Designing a minibinder for an Amphi-Trp protein

The target is an Amphi-Trp domain-containing protein from Chloroflexota.

Target sequence: MSTKSELNLKGKSVKDQLLAVEEILKSITKTNSVEILTNEELLVKYIPPKAIEMKIKIKFKYKDDVWRITLERE

Starting binder sequence: MSKVFVALAELVSLLAEAIFTGKPGEYAEEIKEVLEKIKENPSFDESQRSFGKINIDILKDLLEDADEEVKEEFKDIIDELYEIINKEDD

This is the structural model for those sequences.
């Protein structure tokens, strides 16, 4: 059974948001996905190089001034 | 947030998935559609251009290790995207 979790990083410092993203990238497996909510464009620029290197699927959505970043391992 | 940057981010994710899975035919139409959206209004600020350049370099590296069919399908698309990102006006 696959699981999907949502992590709202809005309002956290940029440092805390980047640390949370690093933990997510390390922990993600084939049986889970994570949806990150952020208003920091820096996360959108930071995540793709790392996720692509780690073979983690990325999907971006932007709505209502919020980025929704979906991470899922292939 | 600009619509063209959203499209750029979506295109990067589509290209990465297509190259990683080795299934260019399944993604080709969607990739071209998103690329056309970018071409309609290619207005990027400097940090958005940097995002595009960084990710295109990574995609090119991935493409070098891919099957010949994948290379043939996406090499020109990635080159065109790079030219669009480096274009100054609009």
């Amino acid at each position: 059974m696959s699981t999907k979790s949502e992590l709202n990083l809005k309002g956290k410092s940029v440092k805390d948001q980047l640390l949370a993203v690093e933990e997510i990238l390390k922990s993600i497996t084939k049986t889970n996905s994570v949806e990150i909510l952020t208003n920091e464009e820096l996360l959108v620029k930071y995540i793709p190089p790392k996720a692509i290197e780690m073979k983690i699927k990325i999907k971006f959505k932007y709505k209502d001034d919020v980025w929704r970043i979906t991470l899922e391992r292939e | 947030m600009s619509k063209v940057f959203v499209a750029l981010a979506e295109l990067v994710s589509l290209l990465a998935e297509a190259i990683f899975t080795g299934k260019p035919g399944e993604y080709a139409e969607e990739i071209k559609e998103v690329l056309e959206k970018i071409k309609e209004n290619p207005s990027f600020d400097e940090s958005q251009r940097s995002f595009g350049k960084i990710n295109i370099d990574i995609l090119k590296d991935l493409l070098e290790d891919a099957d010949e069919e994948v290379k043939e399908e996406f090499k020109d698309i990635i080159d065109e995207l790079y030219e669009i990102i480096n274009k100054e006006d609009d």

Every structure, and every verdict on whether a change helps binding, harms it or leaves it alone, is computed rather than measured.

Q: What do Q48->Y and F51->W, both in helix 3, do for the starting binder?

A: The variant ranks about the same. The start has no reliable placement on the target, whereas here Y48 hydrogen-bonds to target E41, and W51 lies against target P48 and bonds to the backbone of K45. These contacts bring no advantage, so the start remains the parent sequence.

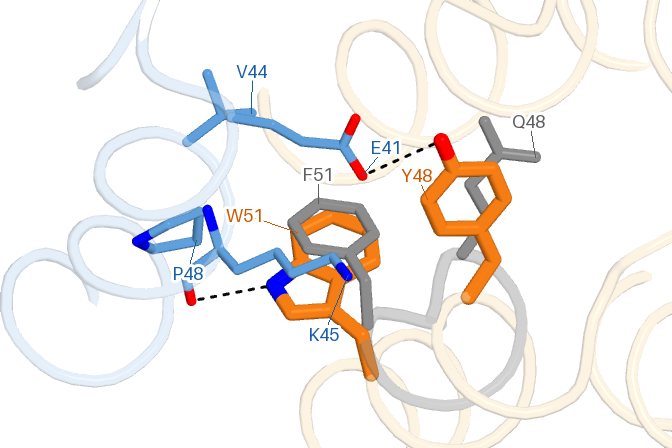
F51->W and Q48->Y beside target E41, V44, K45 and P48, with old side chains gray, new ones orange and target residues blue. Throughout, dashed lines are the polar contacts of just the one model drawn; some don't hold up in repeat predictions, and the text doesn't count them.

Q: How does the binder fare with Q48->N and I58->L, also in helix 3?

A: It ranks higher and becomes the parent sequence. Where the pose was uncertain, N48 now hydrogen-bonds to target K45 and L58 rests on target P49 and I52. Either the polar link or the nonpolar contact may help seat the helix.

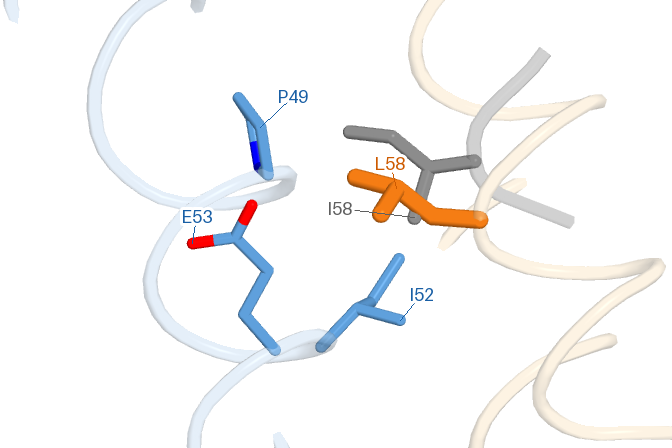
I58->L near target P49, I52 and E53.

Q: What follows from F20->I in helix 1, E33->D in helix 2, N55->T in helix 3 and Y82->E in helix 4?

A: The result ranks higher, and all four changes are kept. F20 touched target K55, while I20 also reaches K57 and E74, perhaps fitting better among the carbon stems of these charged side chains. Binder L62 gains contact with K55 too. T55 meets target P49 as N55 did, and positions 33 and 82 have no lasting contact. No single change can be credited.

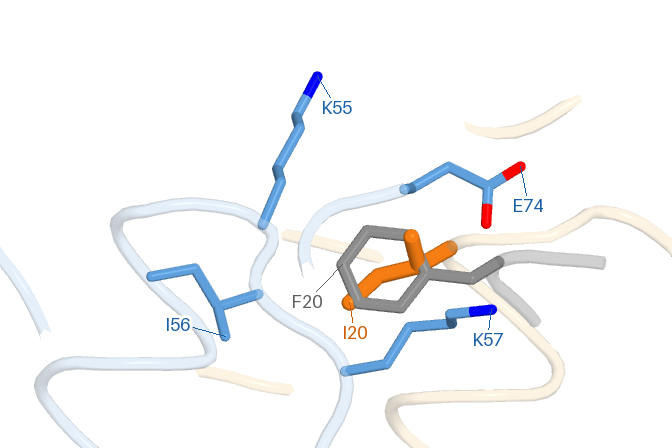
F20->I among target K55, I56, K57 and E74.

Q: What about F5->L in helix 1 with E73->I in helix 4?

A: This pair ranks lower and is dropped. F5 nestled among target E41, V44, K45 and W67, E73 had no regular partner, and the variant cannot be placed with confidence. Losing the ring, losing a charge outside the interface, or both could be responsible.

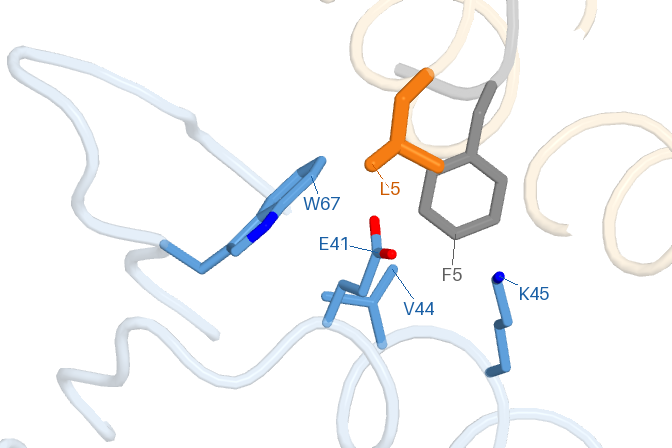
F5->L with target E41, V44, K45 and W67.

Q: How do V6->I and A16->G in helix 1 compare with the parent sequence?

A: They rank far higher and carry forward. I6 keeps valine's partners, target Y62 and W67, and its extra carbon may cover those rings better. G16 only grazes target I52, which A16 pressed against. Meanwhile, binder V12 gains target P48 and binder I19 gains I52, so the helix may be settling differently. Binder S13 trades packing against target I58 and F60 for a hydrogen bond to that isoleucine's backbone, and N48 loses its bond to target K45.

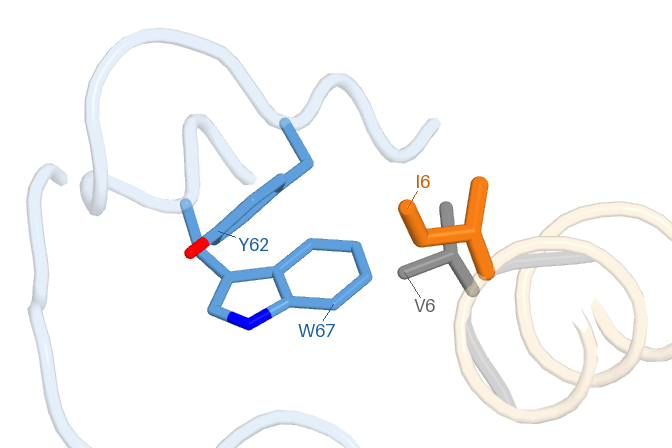
V6->I beside target Y62 and W67.

Q: What happens with S13->A in helix 1 and L58->A in helix 3?

A: The variant ranks higher, making it the new parent sequence. A13 gives up serine's hydrogen bond and packs against target I58 and F60, a nonpolar patch that plausibly suits a methyl group. A58 touches target P49 and I52, where leucine had retained only I52. Nearby, binder N48 regains target K45, F51 meets target P48 and L59 meets target I52, while binder I19, S47 and S50 lose contacts.

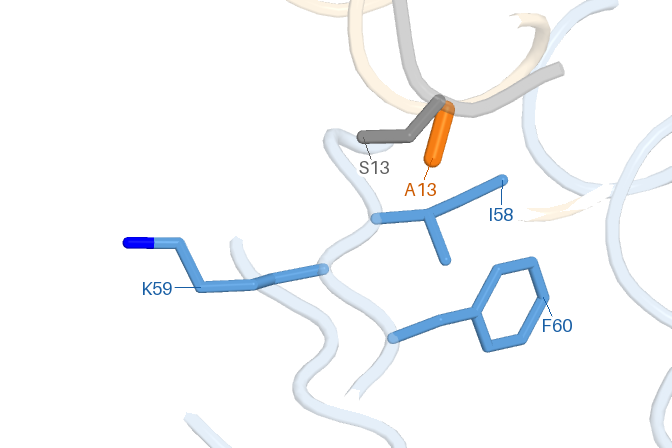
S13->A near target I58, K59 and F60.

Q: What is the effect of M1->E at the binder's N-terminus, together with F5->L?

A: The design ranks far lower and is set aside. M1 lay against target E41, Y62 and W67, sharing E41 and W67 with F5, and now no dependable pose emerges. Repulsion between the new glutamate and target E41 is a possible cause.

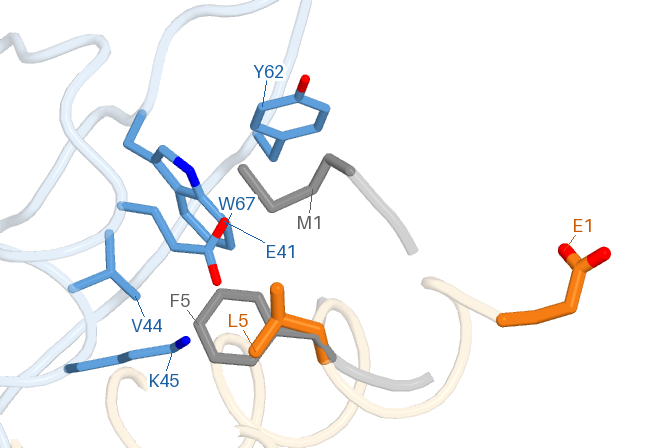
F5->L and M1->E laid onto the parent's pose, with target E41, V44, K45, Y62 and W67.

Q: And if M1->S accompanies F5->L?

A: This version ranks higher, and both changes join the parent sequence. S1 keeps methionine's partners, adds hydrogen bonds to target E41 and W67, and bonds through its backbone to Y62. L5 retains all of phenylalanine's partners except target V44, and binder I20 loses target I56. Only position 1 differs from the previous variant, so serine is clearly preferred to glutamate. Leucine at 5 is evidently acceptable in this setting.

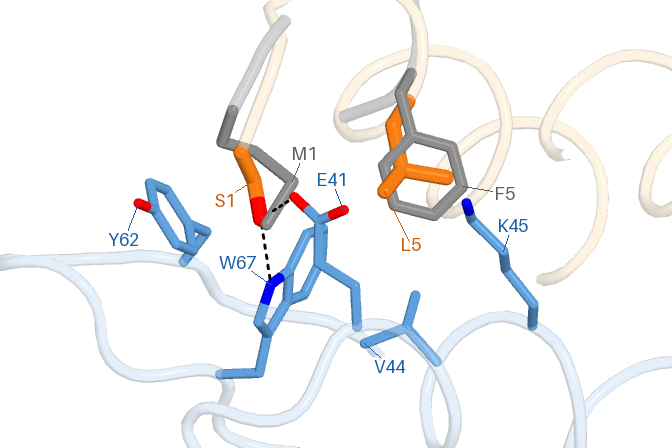
F5->L and M1->S with target E41, V44, K45, Y62 and W67.

Q: Where do A13->G in helix 1 and I54->T, L59->V and L62->V in helix 3 leave the binder?

A: It ranks far lower, so none is kept. G13 loses target F60 and scarcely reaches target I58. T54 and V59 still meet target P49 and I52, respectively, while V62 keeps I52 but swaps target K55 for E53. Binder E17 gains a salt bridge to target K57, but binder D61 comes close to the like-charged E53. Thinner nonpolar packing and charge repulsion may both contribute.

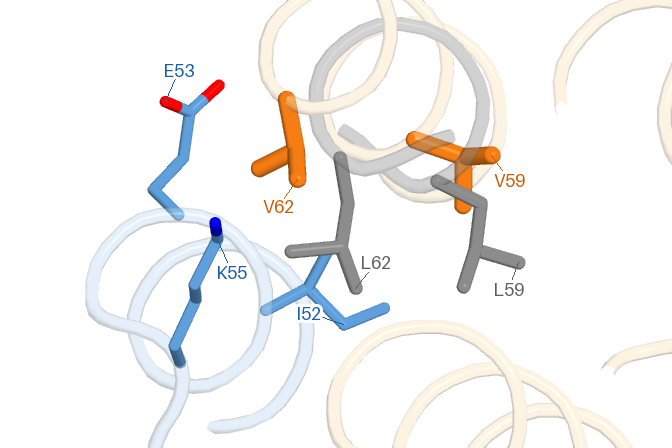
L62->V and L59->V near target I52, E53 and K55.

Q: What comes of S1->V, with E17->D and I20->Q in helix 1 and S47->Y in helix 3?

A: The combination ranks far lower, and the parent sequence stays. The variant has no trustworthy pose. Valine lacks the hydroxyl of S1, aspartate may fall short of target K57, glutamine makes a packing position polar, and tyrosine is bulky where S47 bonded to target K45. Any of these could matter.

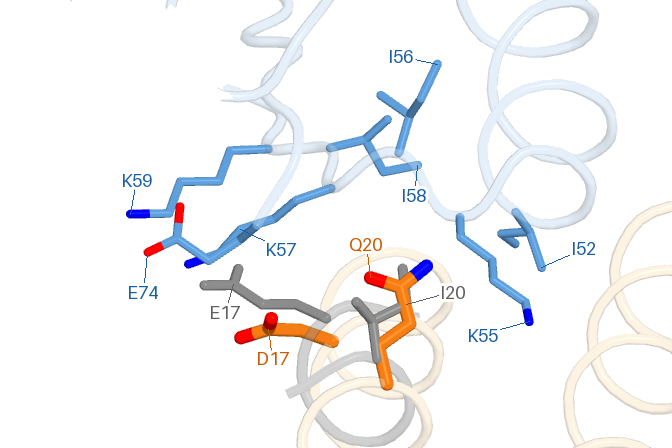
I20->Q and E17->D with target residues including K55, K57 and E74.

Q: How about S2->R in the N-terminal loop and K53->F in helix 3?

A: They rank lower and are discarded. S2 only brushed target E41, whereas R2 forms salt bridges with target E41 and D65 and hydrogen-bonds to Y62. Position 53 makes no lasting contact either way. Binder A9 loses target W67, and that loss or the new phenylalanine may outweigh the added bonds.

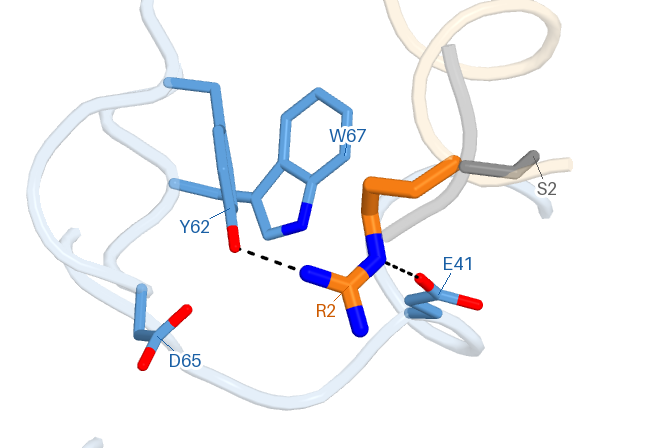
S2->R with target E41, Y62, D65 and W67.

Q: What does S1->K do alongside A9->T in helix 1?

A: The variant ranks lower, leaving the parent sequence in place. K1 touches only target Y62 and loses serine's hydrogen bonds, a likely cost. T9 meets target F60 and W67 just as alanine did, although threonine is generally less comfortable in a helix.

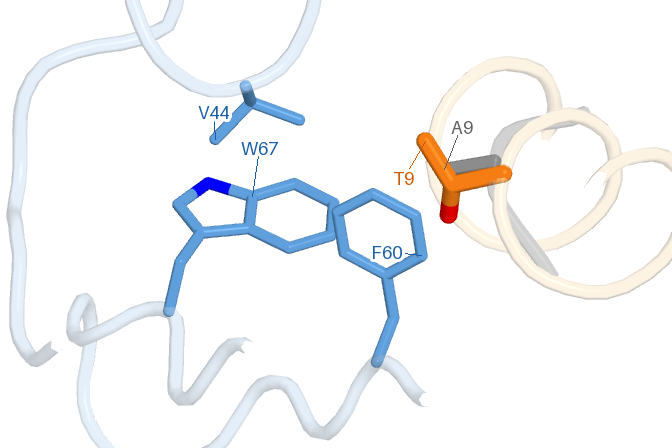
A9->T near target V44, F60 and W67.

Q: What if S2->R is paired with V12->F in helix 1?

A: This also ranks lower and is not retained. R2 makes the same salt bridges, and binder A9 again loses target W67, hinting that arginine disturbs nearby packing. V12 sat against target P48, but the larger F12 merely skims target I52.

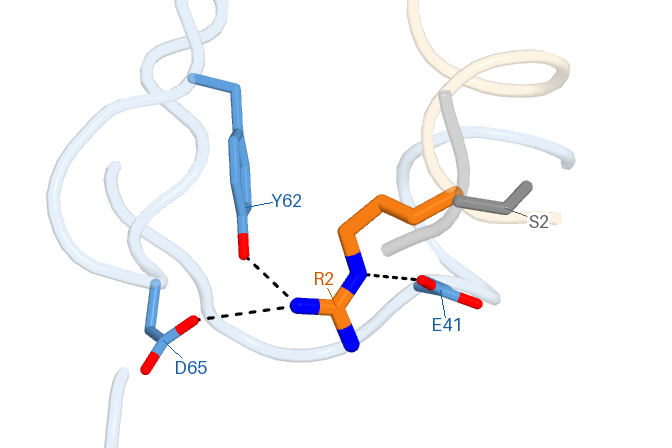
S2->R beside target E41, Y62 and D65.

Q: How does the binder respond to I6->L in helix 1 and F51->M in helix 3?

A: It ranks far lower, and the changes are dropped. I6 leaned on target Y62 and W67, and F51 on target K45 and P48, but the variant's placement is uncertain. Both replacements are nonpolar, which suggests that shape matters at one or both sites.

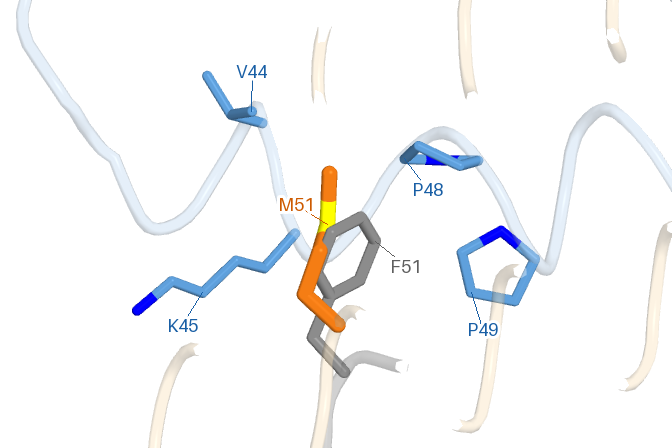
F51->M laid onto the parent's pose, with target V44, K45, P48 and P49.

Q: What results from A66->L in a binder loop and K75->L in helix 4?

A: The design ranks far lower and is not adopted. Neither position steadily touches the target before or after, and binder D65 gains a salt bridge to target K55. The contacts do not explain the drop.

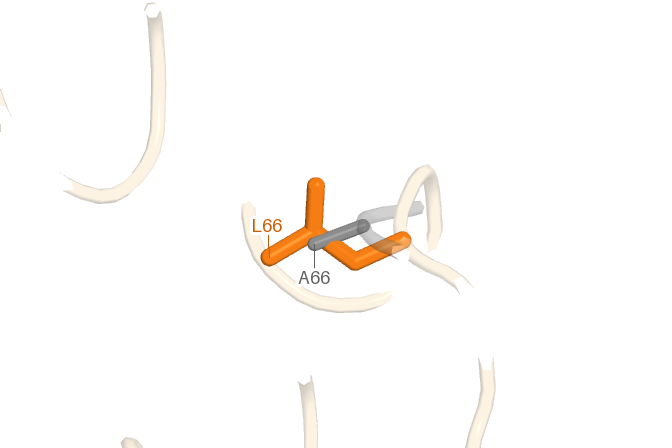
A66->L, with no target residue near enough to draw.

Q: Where do S2->N in the N-terminal loop and E10->R in helix 1 rank?

A: Far lower, so the parent sequence stands. N2 hydrogen-bonds to target Y62 where serine only grazed target E41, and position 10 hardly reaches target F60 in either form. The charge reversal might matter, but the contacts show no clear cause.

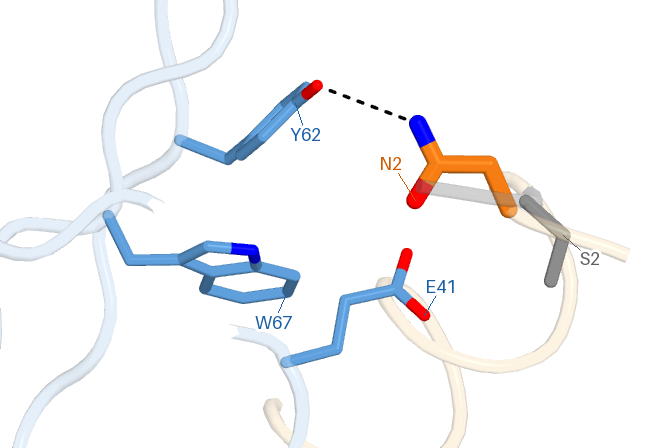
S2->N near target E41, Y62 and W67.

The best design overall is the parent sequence completed by M1->S and F5->L, which ranks far higher than the start and has a confidently predicted interface.

Final binder sequence: SSKVLIALAELVALLGEAIITGKPGEYAEEIKDVLEKIKENPSFDESNRSFGKITIDALKDLLEDADEEVKEEFKDIIDELEEIINKEDD

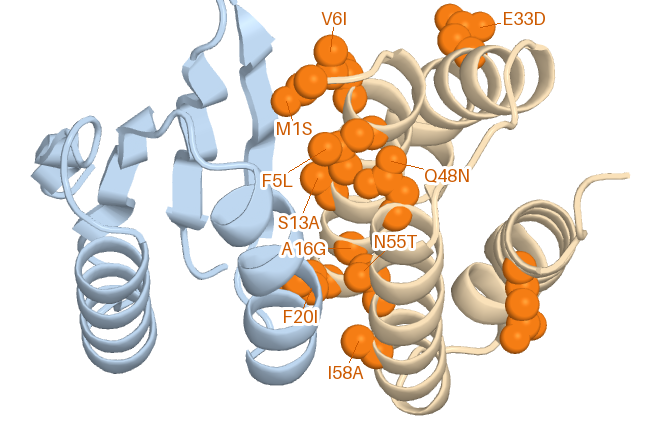
The whole final complex, with the target pale blue, the binder pale orange and side chains that differ from the start as orange spheres.

The predictions favor a binder that covers this target with closely fitted, mostly nonpolar side chains on helices 1 and 3. Around the target's aromatic F60, Y62 and W67, they favor a small hydrogen-bonding serine at 1, aliphatic L5 and I6, and alanines at 9 and 13. Further along helix 1, V12 meets target P48, E17 lies against target K57, and branched I20 sits among target K55, K57 and E74. On helix 3, small polar S47 and N48 hydrogen-bond to target K45, while aromatic F51 and the side chains of I54, T55, A58, L59 and L62 cover target P48, P49 and I52.

Since the changes came in groups, the cautions are tentative. The predictions disfavor charged residues at binder position 1, arginine at 2, a bulky ring at 12, and trimming several packing side chains at once. Extra salt bridges do not ensure stronger predicted binding, and neither conservative swaps nor new hydrophobic residues outside the interface can be assumed harmless.